# Sequence variants of a minibinder against a Bacteroidales pyrophosphokinase

The starting design is a 66-residue helical minibinder modelled against the C-terminal region of 2-amino-4-hydroxy-6-hydroxymethyldihydropteridine pyrophosphokinase from Bacteroidales. All structures are model-generated, and all binding effects are predicted from them rather than measured.

Target sequence: MKNKAIISIGSNEHRTANVKEVMEILTKHFPTIRFSTPQLTEPMDMPEDAKAFLNLIALFETDLDRETLEAKLKKLETKLGRDHDDDEEGIIPMDLDIIEWNDEVYKPQDMVRPYVVAGLEELDEL

Starting binder sequence: MTKEELMQAVADAFRKAFKSARKRGKLISELNYEERVGYFKAQLHGPDADEILKEAKKILEEWEKQ

Modelled complex:
Amino acid sequence: MKNKAIISIGSNEHRTANVKEVMEILTKHFPTIRFSTPQLTEPMDMPEDAKAFLNLIALFETDLDRETLEAKLKKLETKLGRDHDDDEEGIIPMDLDIIEWNDEVYKPQDMVRPYVVAGLEELDEL
Amino acid sequence: MTKEELMQAVADAFRKAFKSARKRGKLISELNYEERVGYFKAQLHGPDADEILKEAKKILEEWEKQ
């Protein structure tokens, strides 16, 4: 069974290094993965002094079910330094979310962001 | 409809608008506001269409500010 996943990737702490590392890890686990061009974005719903994010999306196929992928992405966030206390201060070393699964939108607020739409256009035109 | 239902409907229509524009060789991210509204509006039918369109226009207006 092949599932189609679109995930969002974001970081505002050590963002260039963390995004590079997560892209390498995801490529090893998901060989069909394709990434959009990373873009700088303003923080949403965060403290006023939160730093700008580096954001991109990724598209890949997987035999994992959605719940298993979610759990793996959460573990990867923690591996890259995400912490509950830092979240409250707007410090996000890594944020990974499933935004679409098998053509169903799971994160509608993310779906309408310019970097996501531009990323989808970048990836789907190929 | 609830706020969550509204956002889901808006996102679903956005996805369909993107797909429709791509089939015509157009990128939503490169269109102007009126063109984007047109592609989005074409995806909407039924009794909730006006409410969904109103919310979509707010989002597209935010895009214009960036």
């Amino acid at each position: 069974m092949k599932n189609k996943a679109i995930i969002s990737i974001g970081s505002n702490e050590h963002r260039t290094a963390n995004v590079k590392e997560v892209m390498e890890i995801l490529t090893k686990h998901f060989p069909t993965i394709r990434f959009s061009t990373p873009q700088l974005t303003e923080p949403m719903d965060m403290p006023e002094d939160a730093k700008a994010f580096l954001n991109l999306i990724a598209l890949f196929e997987t035999d994992l079910d959605r719940e298993t992928l979610e759990a793996k992405l959460k573990k990867l966030e923690t591996k890259l330094g995400r912490d509950h206390d830092d979240d409250e201060e707007g410090i996000i070393p890594m944020d990974l979310d499933i935004i679409e699964w098998n053509d169903e939108v799971y994160k509608p607020q993310d779906m309408v962001r310019p970097y996501v739409v531009a990323g989808l256009e970048e990836l789907d035109e190929l | 409809m609830t706020k969550e239902e509204l956002m889901q409907a808006v996102a679903d229509a956005f996805r369909k608008a993107f797909k429709s524009a791509r089939k015509r060789g157009k990128l939503i991210s490169e269109l102007n506001y009126e063109e984007r509204v047109g592609y989005f509006k074409a995806q909407l039918h039924g009794p909730d269409a006006d409410e969904i369109l109103k919310e979509a226009k707010k989002i597209l207006e935010e895009w214009e500010k960036q």

Helix 1 of the binder supplies much of the interface. Its Met7, Ala11 and Phe14 lie against a target patch formed by Pro108, Gln109, Met111 and Val112, while Gln8 hydrogen-bonds to the backbone of target Val105. Further along, Arg15 and Arg22 form salt bridges with target Glu100 and Asp124, respectively.

In the following binder loop, Leu27, Ile28 and Ser29 gather around target Glu121. From helix 3, Ile59 touches target Val112, and Trp63 hydrogen-bonds to the backbone of that valine while resting against target Pro114 and Val117. All mutations below are in the binder.

## 1. p.Ile28Phe

The p.Ile28Phe variant's predicted affinity rises far above that of the starting design, and it becomes the running best. Ile28 touches target Val117 and hydrogen-bonds through its backbone to target Glu121. Phe28 keeps only the hydrogen bond.

Elsewhere, binder Gln8 and Arg22 gain packing against target Pro108 and Leu126, respectively, and binder Arg15 loses its packing against target Glu100 but keeps the salt bridge. The aromatic ring may adjust how the loop and helix 1 sit, although its own contacts do not explain so large a gain.

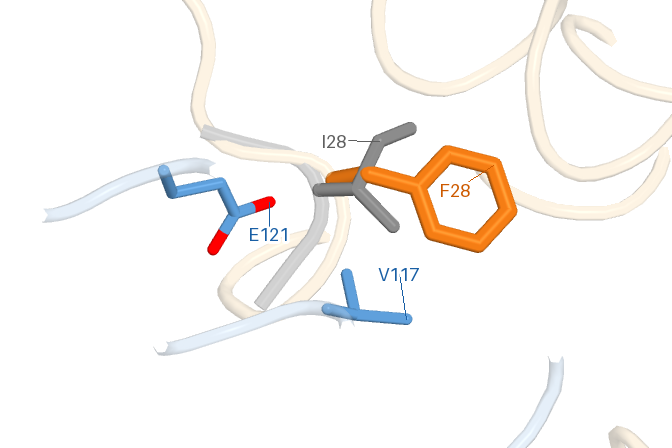
The p.Ile28Phe site, with the old side chain in gray, the new one in orange, and target Val117 and Glu121 in blue. Dashes in these pictures mark polar contacts in a single prediction; some don't hold up in repeat predictions, and the text doesn't count them.

## 2. p.Arg15His + p.Leu27His + p.Ile59Leu

If p.Arg15His + p.Leu27His + p.Ile59Leu is introduced, binding is predicted to be severely impaired. In the running best, Arg15 pairs with target Glu100, lies along target Met111 and Leu120, and hydrogen-bonds to the backbone of target Glu125. Leu27 and Ile59 touch target Glu121 and Val112, respectively.

The variant cannot be placed reliably on the target, so its contacts are unknown. Histidine, shorter and mostly uncharged, is plausibly a poor substitute for Arg15, but any of the three mutations could contribute.

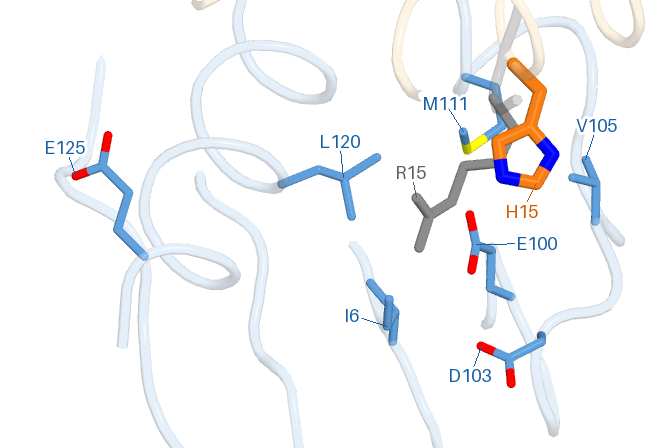
The p.Arg15His site, with target residues including Glu100, Met111, Leu120 and Glu125.

## 3. p.Phe28Asn

The p.Phe28Asn mutation is expected to make the design a much looser binder than the running best. Asn28 retains the backbone hydrogen bond to target Glu121 and picks up contact with target Val117, while binder Gln8 loses its packing against target Pro108. Both isoleucine and asparagine touch Val117 yet fare much worse than phenylalanine. This suggests that the ring's bulk or its effect on loop shape matters more than that contact.

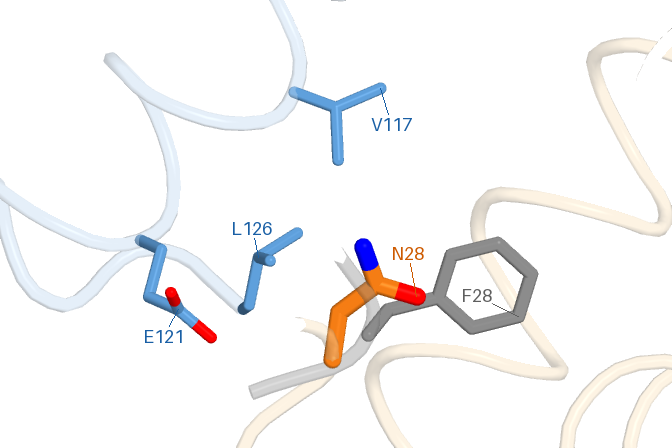
The p.Phe28Asn site beside target Val117, Glu121 and Leu126.

## 4. p.Ser29His

Under p.Ser29His, the modelled interface becomes weaker, and serine stays. Ser29 hydrogen-bonds to target Glu121 through both its backbone and its hydroxyl. His29 keeps the backbone bond and reaches target Ala118, but the side-chain bond disappears, as does the packing of binder Gln8 against target Pro108. The imidazole may provide too little new packing to offset these losses.

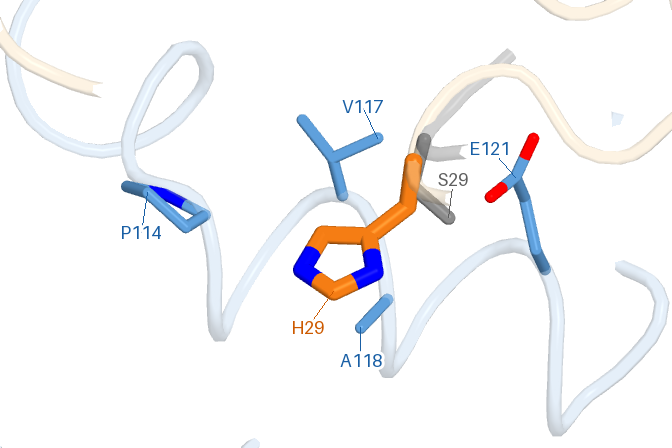
The p.Ser29His site with target Pro114, Val117, Ala118 and Glu121.

## 5. p.Ser29Val

The p.Ser29Val variant's predicted affinity sinks far below the running best. No dependable binding arrangement emerges, leaving no new contacts to inspect. Valine lacks the hydroxyl that bonds to target Glu121, and its branching close to the backbone may also disturb the shape of the loop.

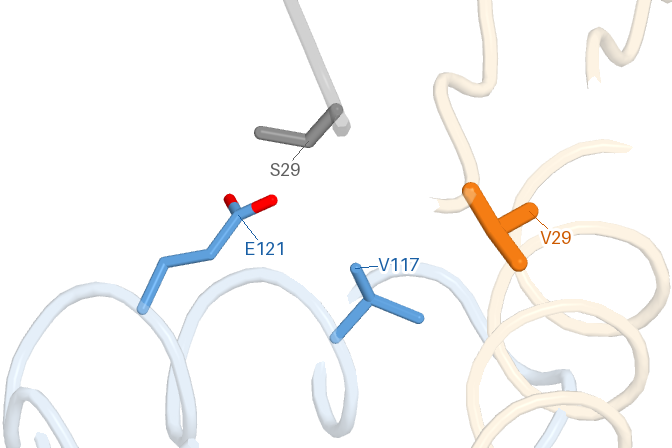
The p.Ser29Val variant laid onto the earlier design's pose, with target Val117 and Glu121.

## 6. p.Phe14Trp

If p.Phe14Trp is introduced, the computed verdict for binding is improvement, and the variant becomes the running best. Both aromatic residues at this helix 1 position lie against target Val112. The additional contact appears in the binder loop, where Phe28 now touches target Val117. The larger indole may fill this hydrophobic region more fully or shift the neighboring side chains.

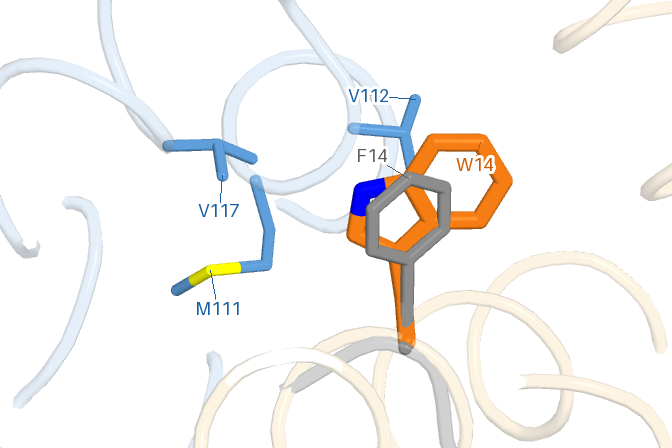
The p.Phe14Trp site with target Met111, Val112 and Val117.

## 7. p.Trp14Phe + p.Phe18Met + p.Phe40Leu

The combination p.Trp14Phe + p.Phe18Met + p.Phe40Leu is predicted to give a tighter binder, and all three mutations are carried forward. The restored Phe14 touches target Met111 as well as Val112. One helical turn away, Met18 preserves the contacts of Phe18 with target Met111, Val117 and Leu120 and extends to target Leu126. Position 40, on helix 2, has no persistent target contact before or after, and binder Phe28 loses contact with target Val117.

Flexible methionine may follow this nonpolar surface better than a rigid ring, although an indirect effect of Leu40 cannot be excluded. The trial does not separate the three contributions.

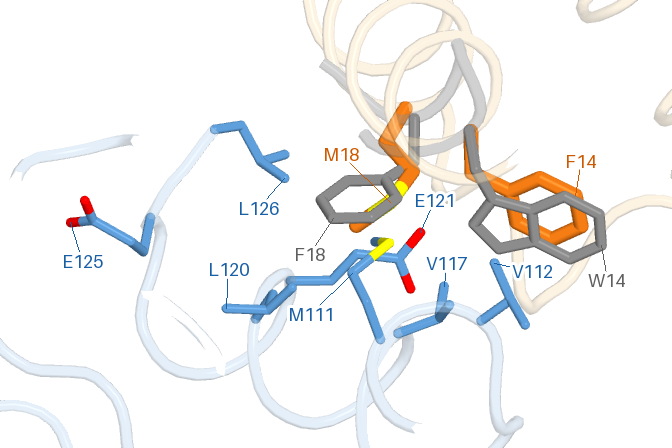
The p.Phe18Met and p.Trp14Phe sites, with target residues including Met111, Val112, Val117, Leu120 and Leu126.

## 8. p.Gln8Leu + p.Ala11Val + p.Arg15Met

Under p.Gln8Leu + p.Ala11Val + p.Arg15Met, the modelled interface becomes neither stronger nor weaker, and the running best stands. Leu8 trades a hydrogen bond to the backbone of target Val105 for packing against that residue. Val11, like alanine, touches target Pro108 and Met111. Met15 still lies along target Met111 and Leu120 but gives up the polar links to target Glu100 and Glu125.

Binder Phe14 and Met18 both lose target Met111, and Met18 gains target Glu121. The Arg15 salt bridge thus appears dispensable in this combination, perhaps because nonpolar packing compensates.

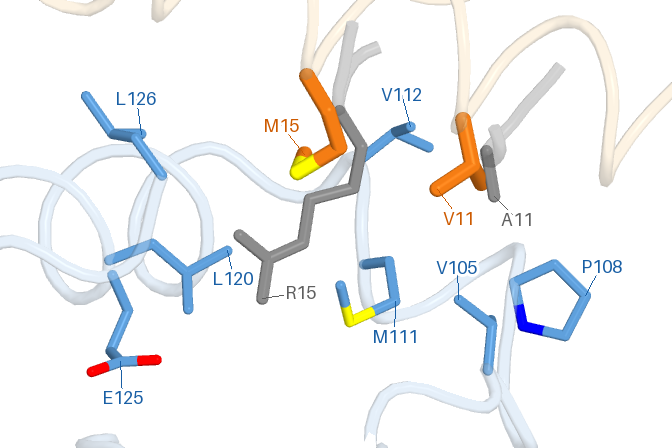
The p.Arg15Met and p.Ala11Val sites, with target residues including Val105, Pro108, Met111 and Leu120.

## 9. p.Met7Val + p.Asp12Glu + p.Phe28Trp

The computed affinity of p.Met7Val + p.Asp12Glu + p.Phe28Trp falls far below the running best. Locally, little is lost. Val7 still touches target Pro108 and Gln109, Glu12 rests against target Val105 where Asp12 only grazes it, and Trp28 keeps the backbone bond to target Glu121. Binder Gln8 also gains target Pro108.

However, binder Phe14 loses target Met111, and Met18 loses both target Met111 and Leu120. The bulkier Trp28 might displace this hydrophobic center, but its effect is not isolated.

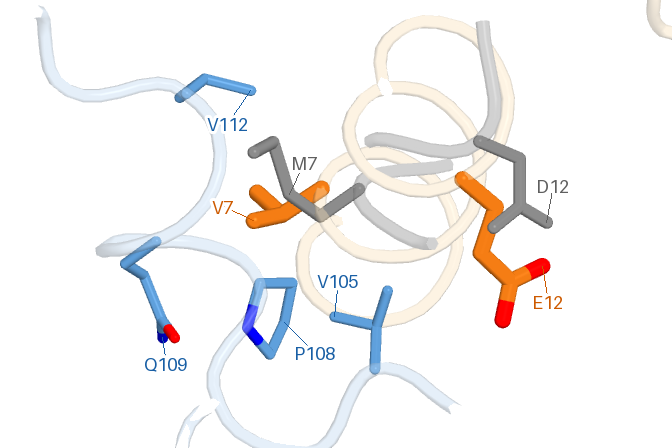
The p.Met7Val and p.Asp12Glu sites with target Val105, Pro108, Gln109 and Val112.

## 10. p.Phe14Trp + p.Arg15Asp + p.Met18Val

If p.Phe14Trp + p.Arg15Asp + p.Met18Val is introduced, the prediction is a large impairment of binding. All three original residues touch target Met111, and the variant has no trustworthy placement to compare with them. Asp15 would bring a negative charge toward target Glu100, while Val18 may be too short to span the target surface from Met111 to Leu126. Trp14 is favorable in trial 6, which makes it a less obvious cause, although its neighbors now differ.

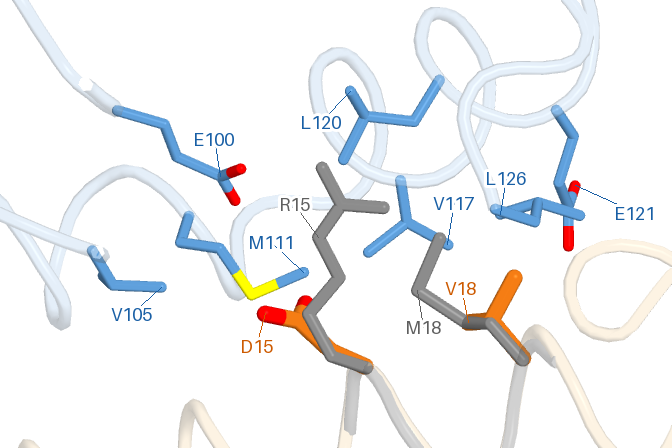
The p.Arg15Asp and p.Met18Val sites laid onto the earlier design's pose, with target residues including Glu100, Met111, Leu120 and Leu126.

## 11. p.Leu27Tyr

The p.Leu27Tyr mutation is expected to make binding neither tighter nor looser, and it is not retained. Tyrosine rests against target Glu121 just as leucine does, and its hydroxyl finds no target partner. This loop contact appears to need no particular side-chain shape.

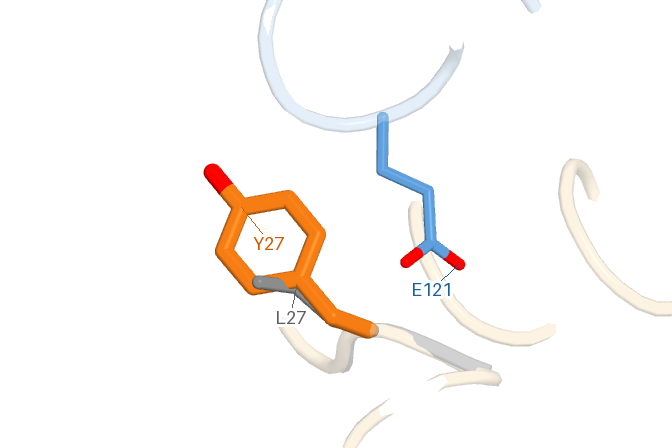
The p.Leu27Tyr site beside target Glu121.

## 12. p.Gln8Asp

Under p.Gln8Asp, the predicted strength of the interface stays about the same, and glutamine remains. The shorter aspartate loses the hydrogen bond to the backbone of target Val105 and only brushes target Pro108. Consistent with trial 8, this bond near the start of helix 1 seems to contribute little.

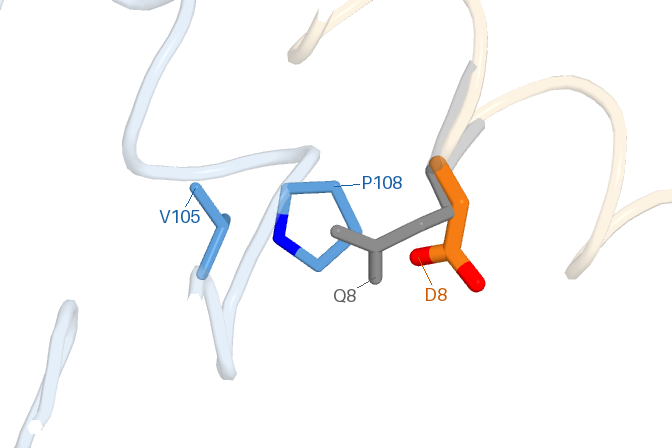
The p.Gln8Asp site with target Val105 and Pro108.

## 13. p.Arg15Glu + p.Leu27Met + p.Phe28Tyr

The predicted affinity of p.Arg15Glu + p.Leu27Met + p.Phe28Tyr drops below the running best. Glu15 replaces the salt bridge with a negative charge close to target Glu100. It keeps contact with target Met111 but loses target Leu120 and the bond to the Glu125 backbone. Met27 and Tyr28 preserve the loop's contacts with target Glu121. Repulsion and reduced packing at position 15 are the most visible explanation, though the loop mutations may share responsibility.

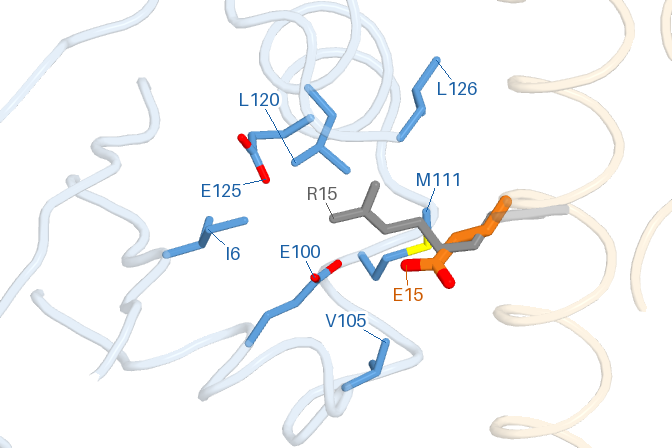
The p.Arg15Glu site, with target residues including Glu100, Met111, Leu120 and Glu125.

## 14. p.Ser29Phe

If p.Ser29Phe is introduced, binding is predicted to be essentially unchanged, and serine is kept. Phe29 loses the side-chain hydrogen bond to target Glu121 but retains the backbone bond. It covers target Pro114 and Val117 in addition to Ala118, which serine also touches in this background. Binder Met18 gains target Glu121, while binder Lys19 loses target Leu126.

The serine hydroxyl is therefore replaceable. Broader nonpolar packing may repay its loss in a way that histidine and valine do not, although those trials use an earlier running best.

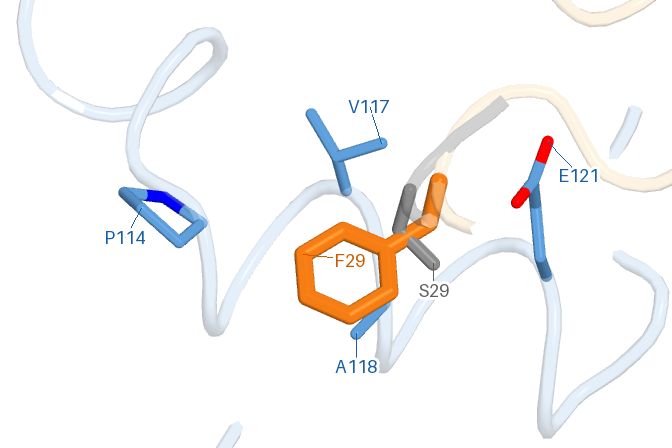
The p.Ser29Phe site with target Pro114, Val117, Ala118 and Glu121.

## 15. p.Arg22Lys + p.Leu27Lys + p.Glu30Lys

The combination p.Arg22Lys + p.Leu27Lys + p.Glu30Lys leaves computed binding neither tighter nor looser and is not carried forward. Lys22 preserves the salt bridge to target Asp124 and the contact with target Leu126. Lys27 lies against target Glu121 without forming a salt bridge, and position 30 makes no lasting target contact in either form. Extra positive charge near this acidic surface seems to offer little when it creates no new pairing.

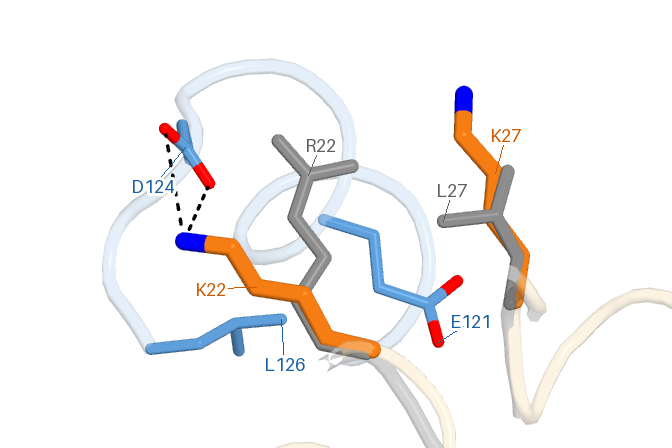
The p.Arg22Lys and p.Leu27Lys sites with target Glu121, Asp124 and Leu126.

## 16. p.Arg22Lys

Under p.Arg22Lys alone, the modelled interface is about as strong as before, so arginine stays. Either residue pairs with target Asp124 and touches target Leu126. A positive charge on a long side chain appears sufficient at this end of helix 1.

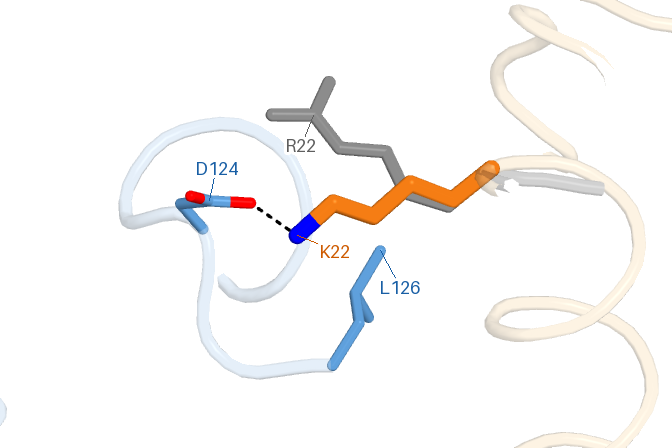
The p.Arg22Lys site with target Asp124 and Leu126.

## 17. p.Met7Gln

The p.Met7Gln variant's predicted affinity stays level with the running best, which is retained. Glutamine keeps contact with target Pro108 and loses target Gln109. Tolerance of a polar residue suggests that this early helix 1 position depends little on hydrophobic burial.

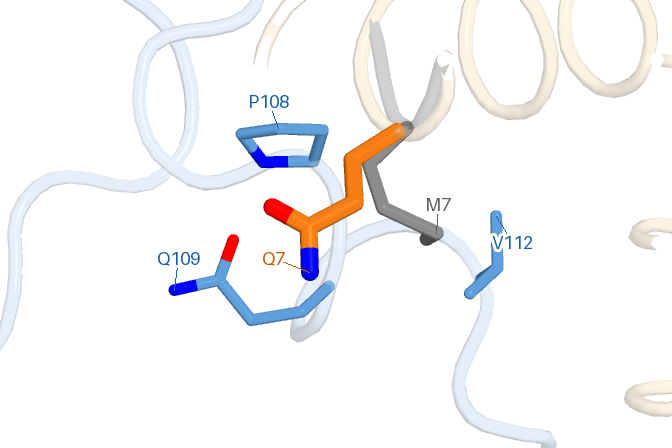
The p.Met7Gln site with target Pro108, Gln109 and Val112.

## 18. p.Phe14Glu + p.Ile59Tyr + p.Trp63Gln

If p.Phe14Glu + p.Ile59Tyr + p.Trp63Gln is introduced, the expected result is greatly impaired binding. Glu14 and Tyr59 still touch target Val112, but binder positions 14 and 18 lose target Met111, with Met18 gaining target Glu121. On helix 3, Trp63 hydrogen-bonds to the backbone of target Val112 and covers target Arg113, Pro114 and Val117, whereas Gln63 retains only Pro114.

Placing a carboxylate on a nonpolar patch and removing the broad indole are both plausible costs, and the trial cannot apportion the loss among the mutations.

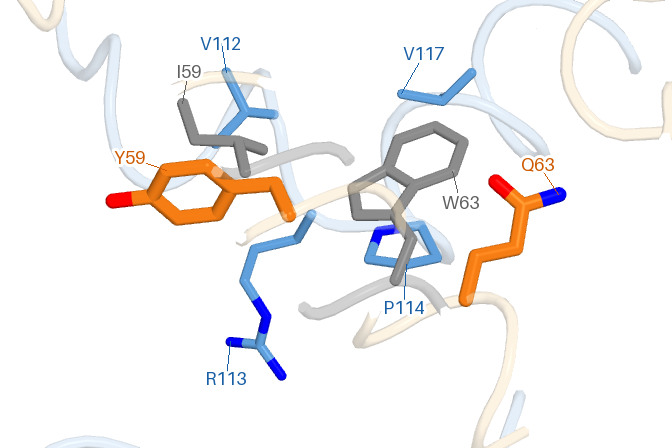
The p.Trp63Gln and p.Ile59Tyr sites with target Val112, Arg113, Pro114 and Val117.

## 19. p.Met7Thr

The p.Met7Thr mutation is predicted to give neither a tighter nor a looser binder, and methionine stays. Threonine maintains the contacts with target Pro108 and Gln109 despite its smaller size. Together with trial 17, this points to a permissive position.

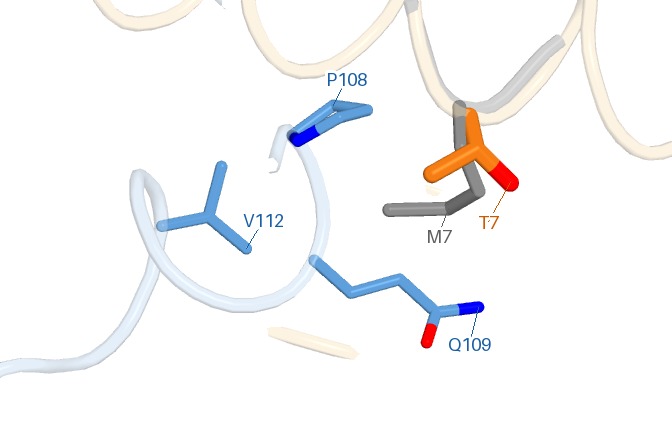
The p.Met7Thr site with target Pro108, Gln109 and Val112.

## The final design and the target's preferences

The overall best is the trial 7 design, which differs from the start by p.Phe18Met + p.Ile28Phe + p.Phe40Leu. Its predicted binding is far better than that of the starting design, and its interface is modelled with confidence.

Final binder sequence: MTKEELMQAVADAFRKAMKSARKRGKLFSELNYEERVGYLKAQLHGPDADEILKEAKKILEEWEKQ

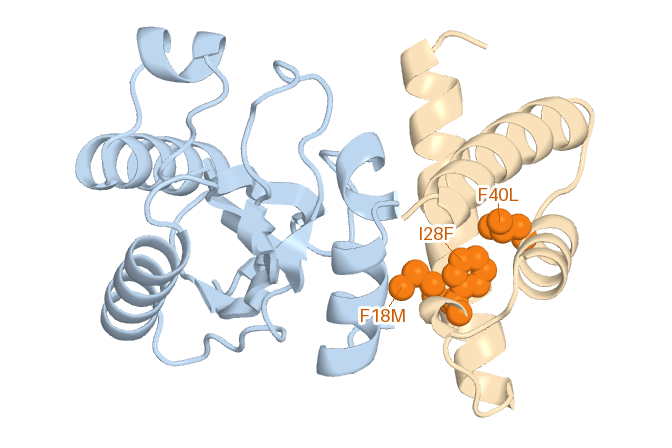
The whole final complex, with the target in pale blue, the binder in pale orange, and side chains that differ from the start as orange spheres.

The predictions favor hydrophobic coverage of target Met111, Val112, Val117, Leu120 and Leu126. The binder provides it through an aromatic residue at 14, methionine at 18, isoleucine at 59 and tryptophan at 63, although the last three positions are varied only in combinations. In the loop, the predictions favor phenylalanine at 28, the clearest single gain, with the backbone of positions 28 and 29 bonded to target Glu121. Position 29 accepts either a hydrogen-bonding serine or a broadly packing phenylalanine.

Around this center, the favored designs carry arginine at 15, facing target Glu100, with methionine tolerated in one combination. Arginine or lysine serves at 22, facing target Asp124. Binder positions 7, 8 and 27 allow considerable variety.

The predictions argue against asparagine at 28 and histidine or valine at 29. With less certainty, because the evidence comes from combined mutations, they also disfavor acidic residues at 14 or 15, histidine at 15, valine at 18, tryptophan at 28 and removal of the indole at 63.